# Mutating an antibody Fv against MutS

The target is the DNA mismatch repair protein MutS from an Erysipelotrichaceae bacterium, possibly a single domain of it, and its residues carry no prefix: MIETIDLHQLTRKEAEFVLNFRINAMPSSVREIVVIHGYHNGIKLRGYVRNVYAHPRVIQKIASTNPGETIFQLKK

The starting Fv, with heavy (H:) and light (L:) chains each numbered sequentially: VH: EVQLQQSGAELVRAGSSVKMSCKASGYTFTDYRMNWVKQRPGQGLEWIGYILTDDGDTKYNEKFKGKTTLTVDKSSSTAYMQLRSLTSEDSAVYFCARLVVFPDGIALDYWGQGTTLTVSS VL: DIQMTQTTSSLSASLGDRVTISCRASQDVNKNLNWYQQKPDGTVKLLIYYASSLYSGVPSRFSGSGSGTDYSLTISNLEQEDIATYFCQQTLSLPWTFGGGTKLEIK

All structures and binding outcomes here are computed predictions, not measurements.

1. With H:V101Y and L:L94V, the predicted interface is far worse than that of the starting design, our baseline. H:V101, in CDR-H3, packs against target L10 and E14, while L:L94, in CDR-L3, only grazes Q9. The variant has no reliable pose, so its contacts cannot be read. Tyrosine may be too large for the valine's space, though the two mutations are not separated.

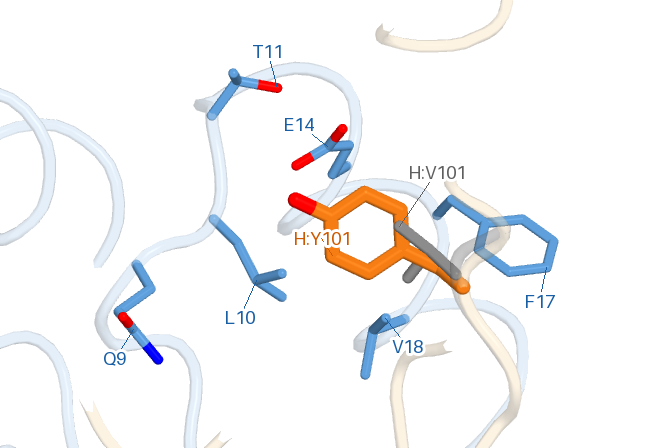
H:V101Y laid onto the baseline pose near Q9, L10, T11, E14, F17 and V18, with the old side chain gray, the new one orange and the target blue. Only one of the repeated predictions is pictured each time, with dashes for its possible hydrogen bonds; the discussion ignores those that don't recur across predictions.

2. Together, H:F102I and L:L94N lower the predicted affinity. H:F102 in CDR-H3 brushes V18, a touch that isoleucine does not maintain, and asparagine at L:94 stays as marginal to Q9 as leucine was. H:P103 gains packing on F17, evidently without compensating. Such small contact changes do not tell us which mutation is responsible.

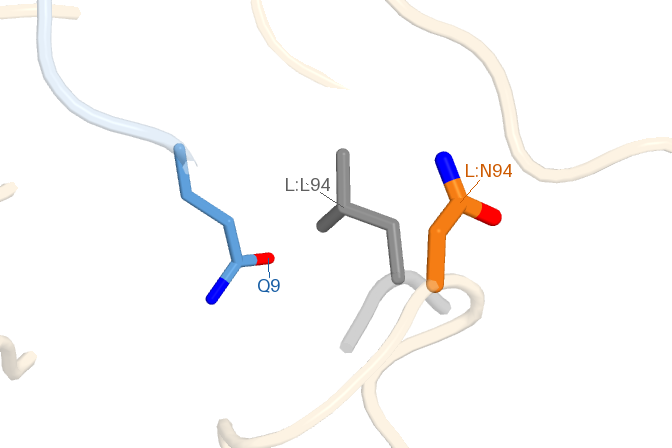
L:L94N beside target Q9.

3. In the model, H:P103L weakens binding. This CDR-H3 proline packs on F21 and R22 in the target helix and makes a backbone hydrogen bond to R22. Leucine keeps the packing but loses the bond, while H:R33 picks up contact with T11. Proline's ring restricts the backbone, so I suspect it sets a loop shape that leucine holds less well.

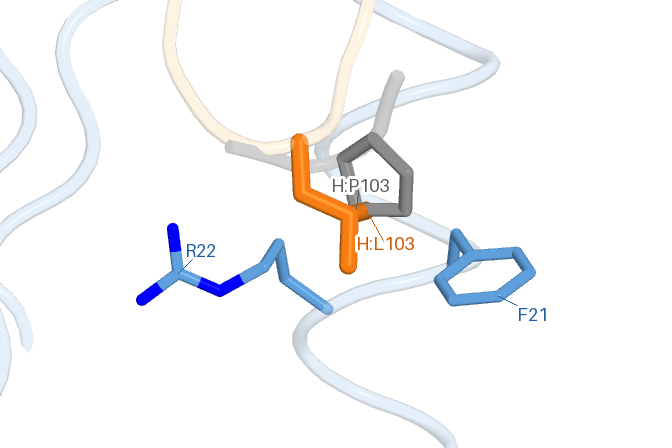
H:P103L with target F21 and R22.

4. For H:D104Y with L:L92R, the predicted interface is better than the baseline's. H:D104 in CDR-H3 has no steady contact, whereas tyrosine both packs on R22 and hydrogen-bonds to it, a natural pairing of an aromatic ring and hydroxyl with arginine. Next door, H:P103 trades packing on R22 for F17. In CDR-L3, L:R92 keeps the backbone hydrogen bond to Q9 but drops the one to H8. The tyrosine is the more obvious contributor, although this pair cannot establish that. Both mutations enter the baseline.

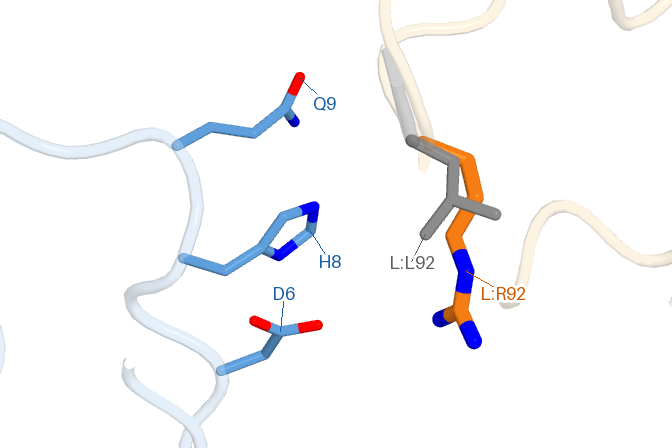
L:L92R near target D6, H8 and Q9.

5. Introducing H:T30W and H:I106V reduces the expected affinity. Neither threonine nor tryptophan at H:30, in CDR-H1, holds a target contact. H:I106 in CDR-H3 lightly touches Q9 and L10, and the shorter valine reaches only L10. L:L94 gains a backbone hydrogen bond to Q9, but H:Y104 loses its bond to R22. That loss could explain the result, whichever mutation causes it.

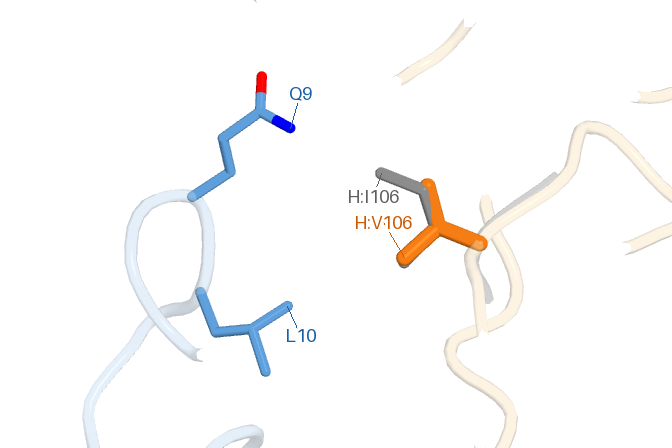
H:I106V beside target Q9 and L10.

6. Our calculations have H:V101L weakening binding sharply. Leucine keeps the valine's contacts with L10 and E14 and extends to F17 and V18, which looks attractive until we see H:P103 lose F17. The longer side chain probably crowds the helix and unsettles the neighboring loop. This agrees with the tyrosine in variant 1: touching more of the target need not mean fitting it better.

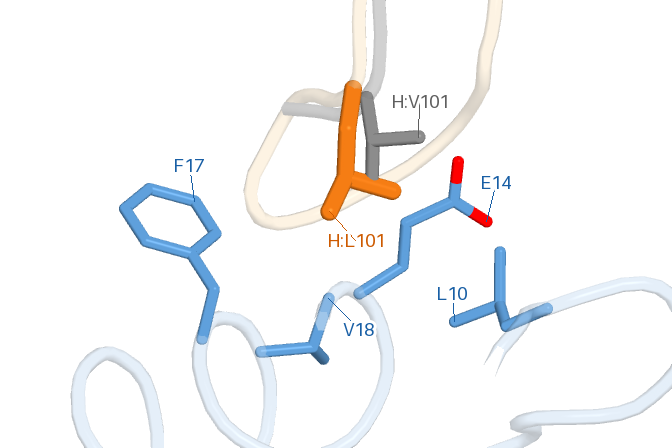
H:V101L among target L10, E14, F17 and V18.

7. The predicted interface with L:S53N is about as good as the baseline's. Neither serine nor asparagine at this CDR-L2 position makes steady contact with the target, so exchanging one small polar group for another has little to act on. The baseline keeps serine.

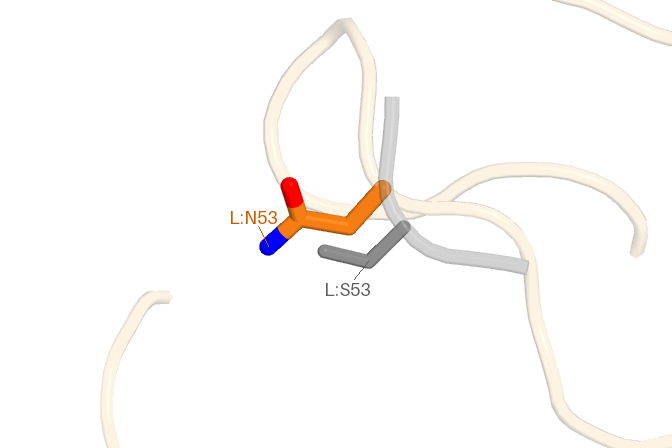
L:S53N, with no target residue close enough to draw.

8. H:R33K lowers the modelled affinity a great deal. This CDR-H1 arginine forms a salt bridge with E14 and hydrogen-bonds to the backbone of Q9. Lysine makes both interactions too, so the contacts alone do not explain the drop. My inference is that the broad, planar guanidinium serves two partners at once with better geometry than a single amino group can.

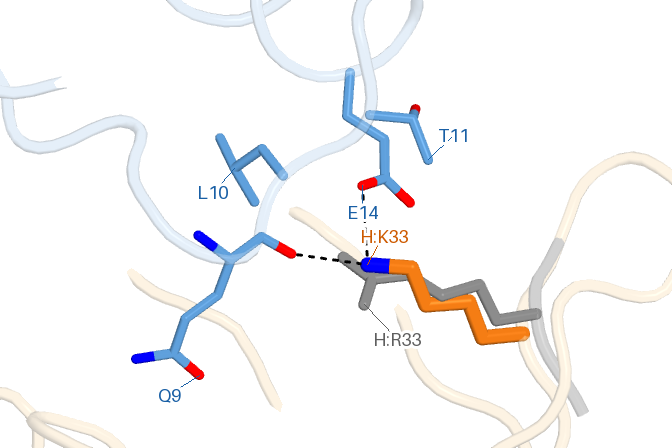
H:R33K with target Q9, L10, T11 and E14.

9. In the calculations, H:R33K with H:P103I greatly weakens binding. The pair alters both the link to Q9 and E14 and the proline resting on F17 and F21, and no dependable pose emerges. Lysine alone was already very costly, so we cannot say how much the isoleucine adds.

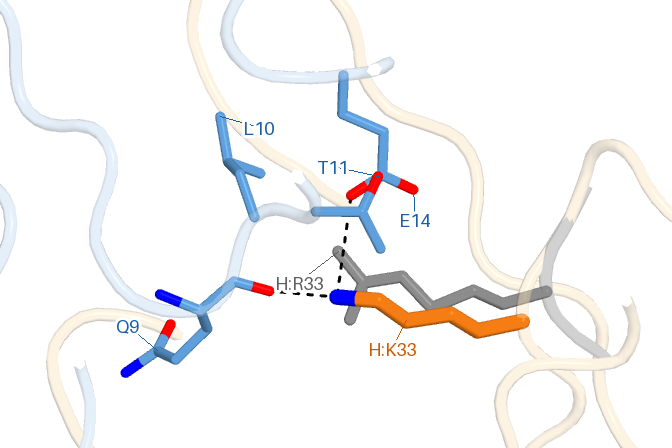
H:R33K near target Q9, L10, T11 and E14.

10. For H:D31E with H:R33I, the predicted interface falls far below the baseline's. H:D31, also in CDR-H1, forms a salt bridge with K13, and glutamate at least preserves its charge. Isoleucine's side chain, however, can supply neither of the arginine's polar interactions. The model cannot place the variant with confidence. I suspect H:R33I, which leaves the effect of glutamate unresolved.

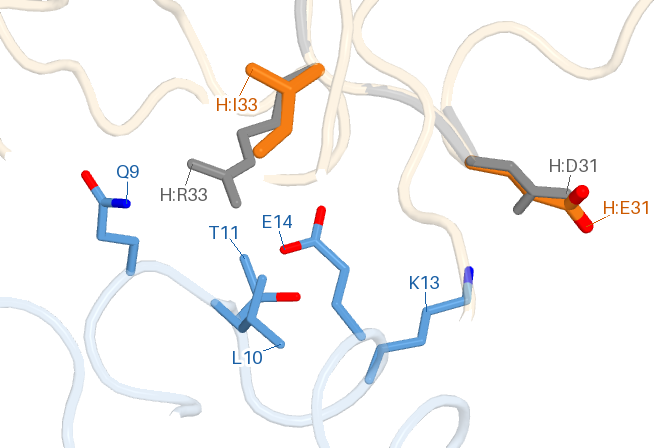
H:R33I and H:D31E laid onto the baseline pose near target Q9, L10, T11, K13 and E14.

11. Combining H:R33K and H:Y104V cuts the expected affinity steeply. Lysine again retains the links to Q9 and E14. Valine still packs on R22 but has no hydroxyl to bond with it, and H:P103 loses F17. These look like added liabilities, though lysine alone is sufficient for a drop of this order.

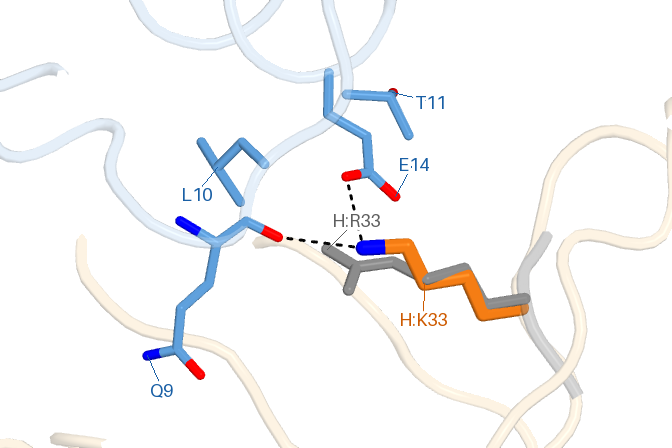
H:R33K beside target Q9, L10, T11 and E14.

12. In the model, H:I106V with L:R92G weakens binding. Valine again gives up the light touch on Q9, and the backbone hydrogen bond from L:92 moves from Q9 to H8. Glycine may loosen CDR-L3, but H:I106V also appears in the weaker variant 5, so either mutation could be at fault.

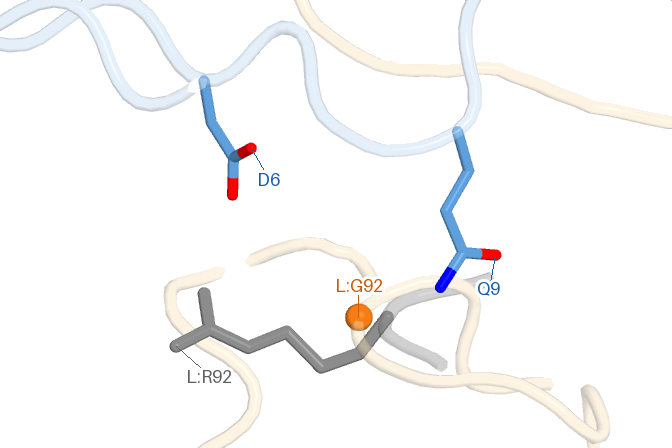
L:R92G near target D6 and Q9.

13. With H:L52V, the predicted interface improves on the baseline's. This CDR-H2 residue packs on T11 both before and after, and now H:R33 packs on T11 as well. The shorter valine plausibly lets that arginine settle closer to the target loop while keeping a hydrophobic contact of its own. This single mutation joins the baseline.

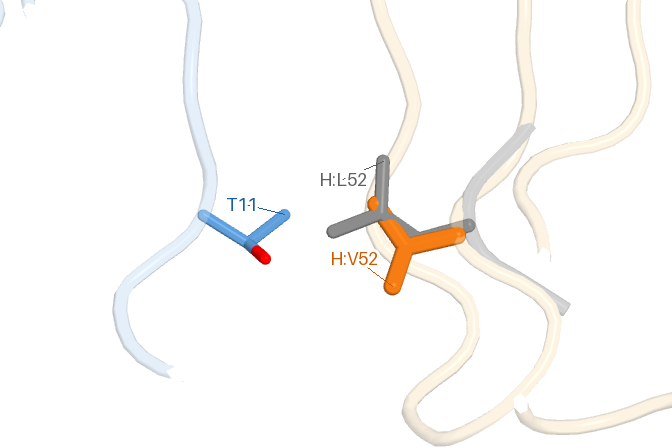
H:L52V against target T11.

14. Together, H:P103S and H:Y104F lower the computed affinity. Serine contacts F21 and R22 where proline covered F17 and F21. Phenylalanine keeps the packing on R22 but, lacking the hydroxyl, loses the hydrogen bond. A new salt bridge from L:R92 to D6 does not make up the difference. Both losses are chemically reasonable explanations, and we cannot apportion them.

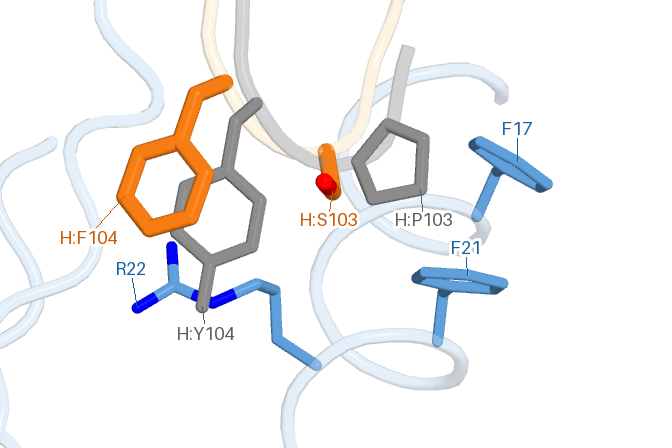
H:P103S and H:Y104F with target F17, F21 and R22.

15. Our calculations show H:R33T with H:Y104Q weakening binding severely. Threonine is short and neutral, a poor substitute for an arginine that now engages Q9, T11 and E14, and glutamine removes the ring lying against R22. No trustworthy pose remains to inspect. The result fits every other replacement of H:R33, although the glutamine may contribute.

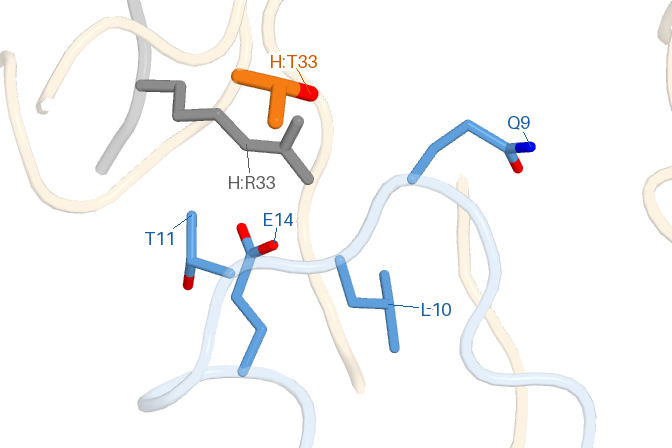
H:R33T near target Q9, L10, T11 and E14.

16. The predicted interface for H:Y104D is worse than the baseline's. The restored aspartate now forms a salt bridge with R22, replacing the tyrosine's packing and hydrogen bond, and H:P103 shifts from F17 back to R22. This reversion isolates the tyrosine's benefit. An exposed ion pair competes with water, and apparently offers less here than a ring that covers the arginine and also bonds to it.

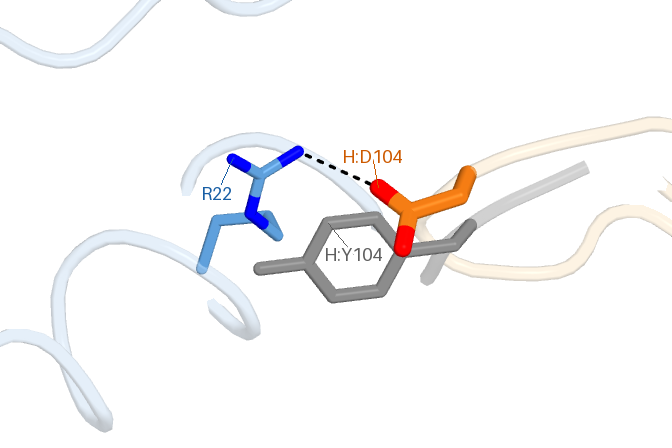
H:Y104D facing target R22.

17. Adding L:N30K and L:S53N leaves the expected affinity about the same. These CDR-L1 and CDR-L2 positions have no steady target contact before or after. The salt bridge between L:R92 and D6 appears again, with no evident net benefit. Neither mutation is kept.

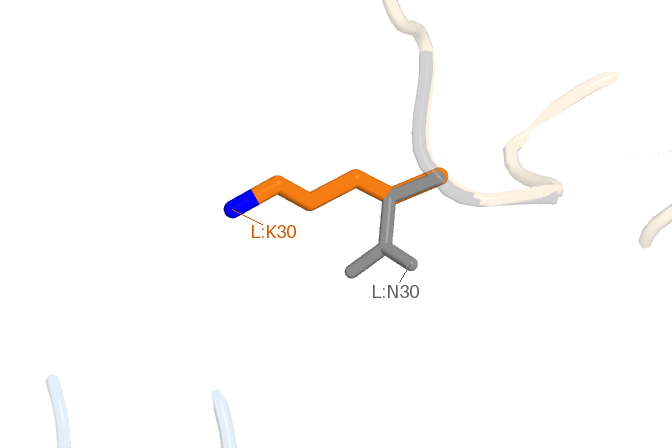
L:N30K, with no target residue close enough to draw.

The best design is variant 13, which carries H:L52V, H:D104Y and L:L92R. Its interface is modelled with confidence, and it is predicted to bind far better than the starting Fv.

Its sequence is: VH: EVQLQQSGAELVRAGSSVKMSCKASGYTFTDYRMNWVKQRPGQGLEWIGYIVTDDGDTKYNEKFKGKTTLTVDKSSSTAYMQLRSLTSEDSAVYFCARLVVFPYGIALDYWGQGTTLTVSS VL: DIQMTQTTSSLSASLGDRVTISCRASQDVNKNLNWYQQKPDGTVKLLIYYASSLYSGVPSRFSGSGSGTDYSLTISNLEQEDIATYFCQQTRSLPWTFGGGTKLEIK

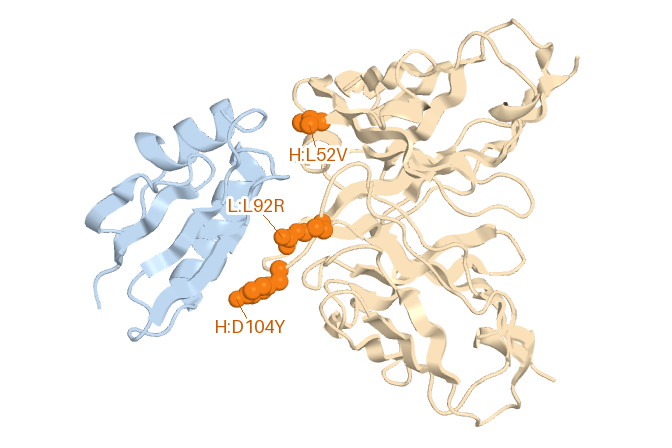
The final complex, with the target pale blue, the binder pale orange and the side chains that differ from the start as orange spheres.

The predictions favor a binder that grips the target loop around Q9 to T11 along with the adjoining helix from K13 to R22. The clearest requirement is arginine at H:33, tying the Q9 backbone to E14 and packing on T11. Every variant replacing it is predicted to be far worse, even when lysine preserves the charge. Beside it, compact valines suit H:52, against T11, and H:101, against L10 and E14.

Further along the helix, the model prefers proline at H:103, over F17 and F21, and tyrosine at H:104, giving R22 both a ring and a hydroxyl. H:D31 supplies an acid for K13, though it is never tested alone. On the light chain, Q9 is held by backbone hydrogen bonds from L:T91 and L:R92, and by a hydrogen bond and packing from L:W96. The arginine side chain at L:92 has no separately demonstrated benefit.

The predictions argue against enlarging H:101, replacing the proline or trading the tyrosine for simple charge pairing, and more tentatively against shortening H:I106. The mutations tried at L:30 and L:53, which lack steady target contact, offer no computed gain.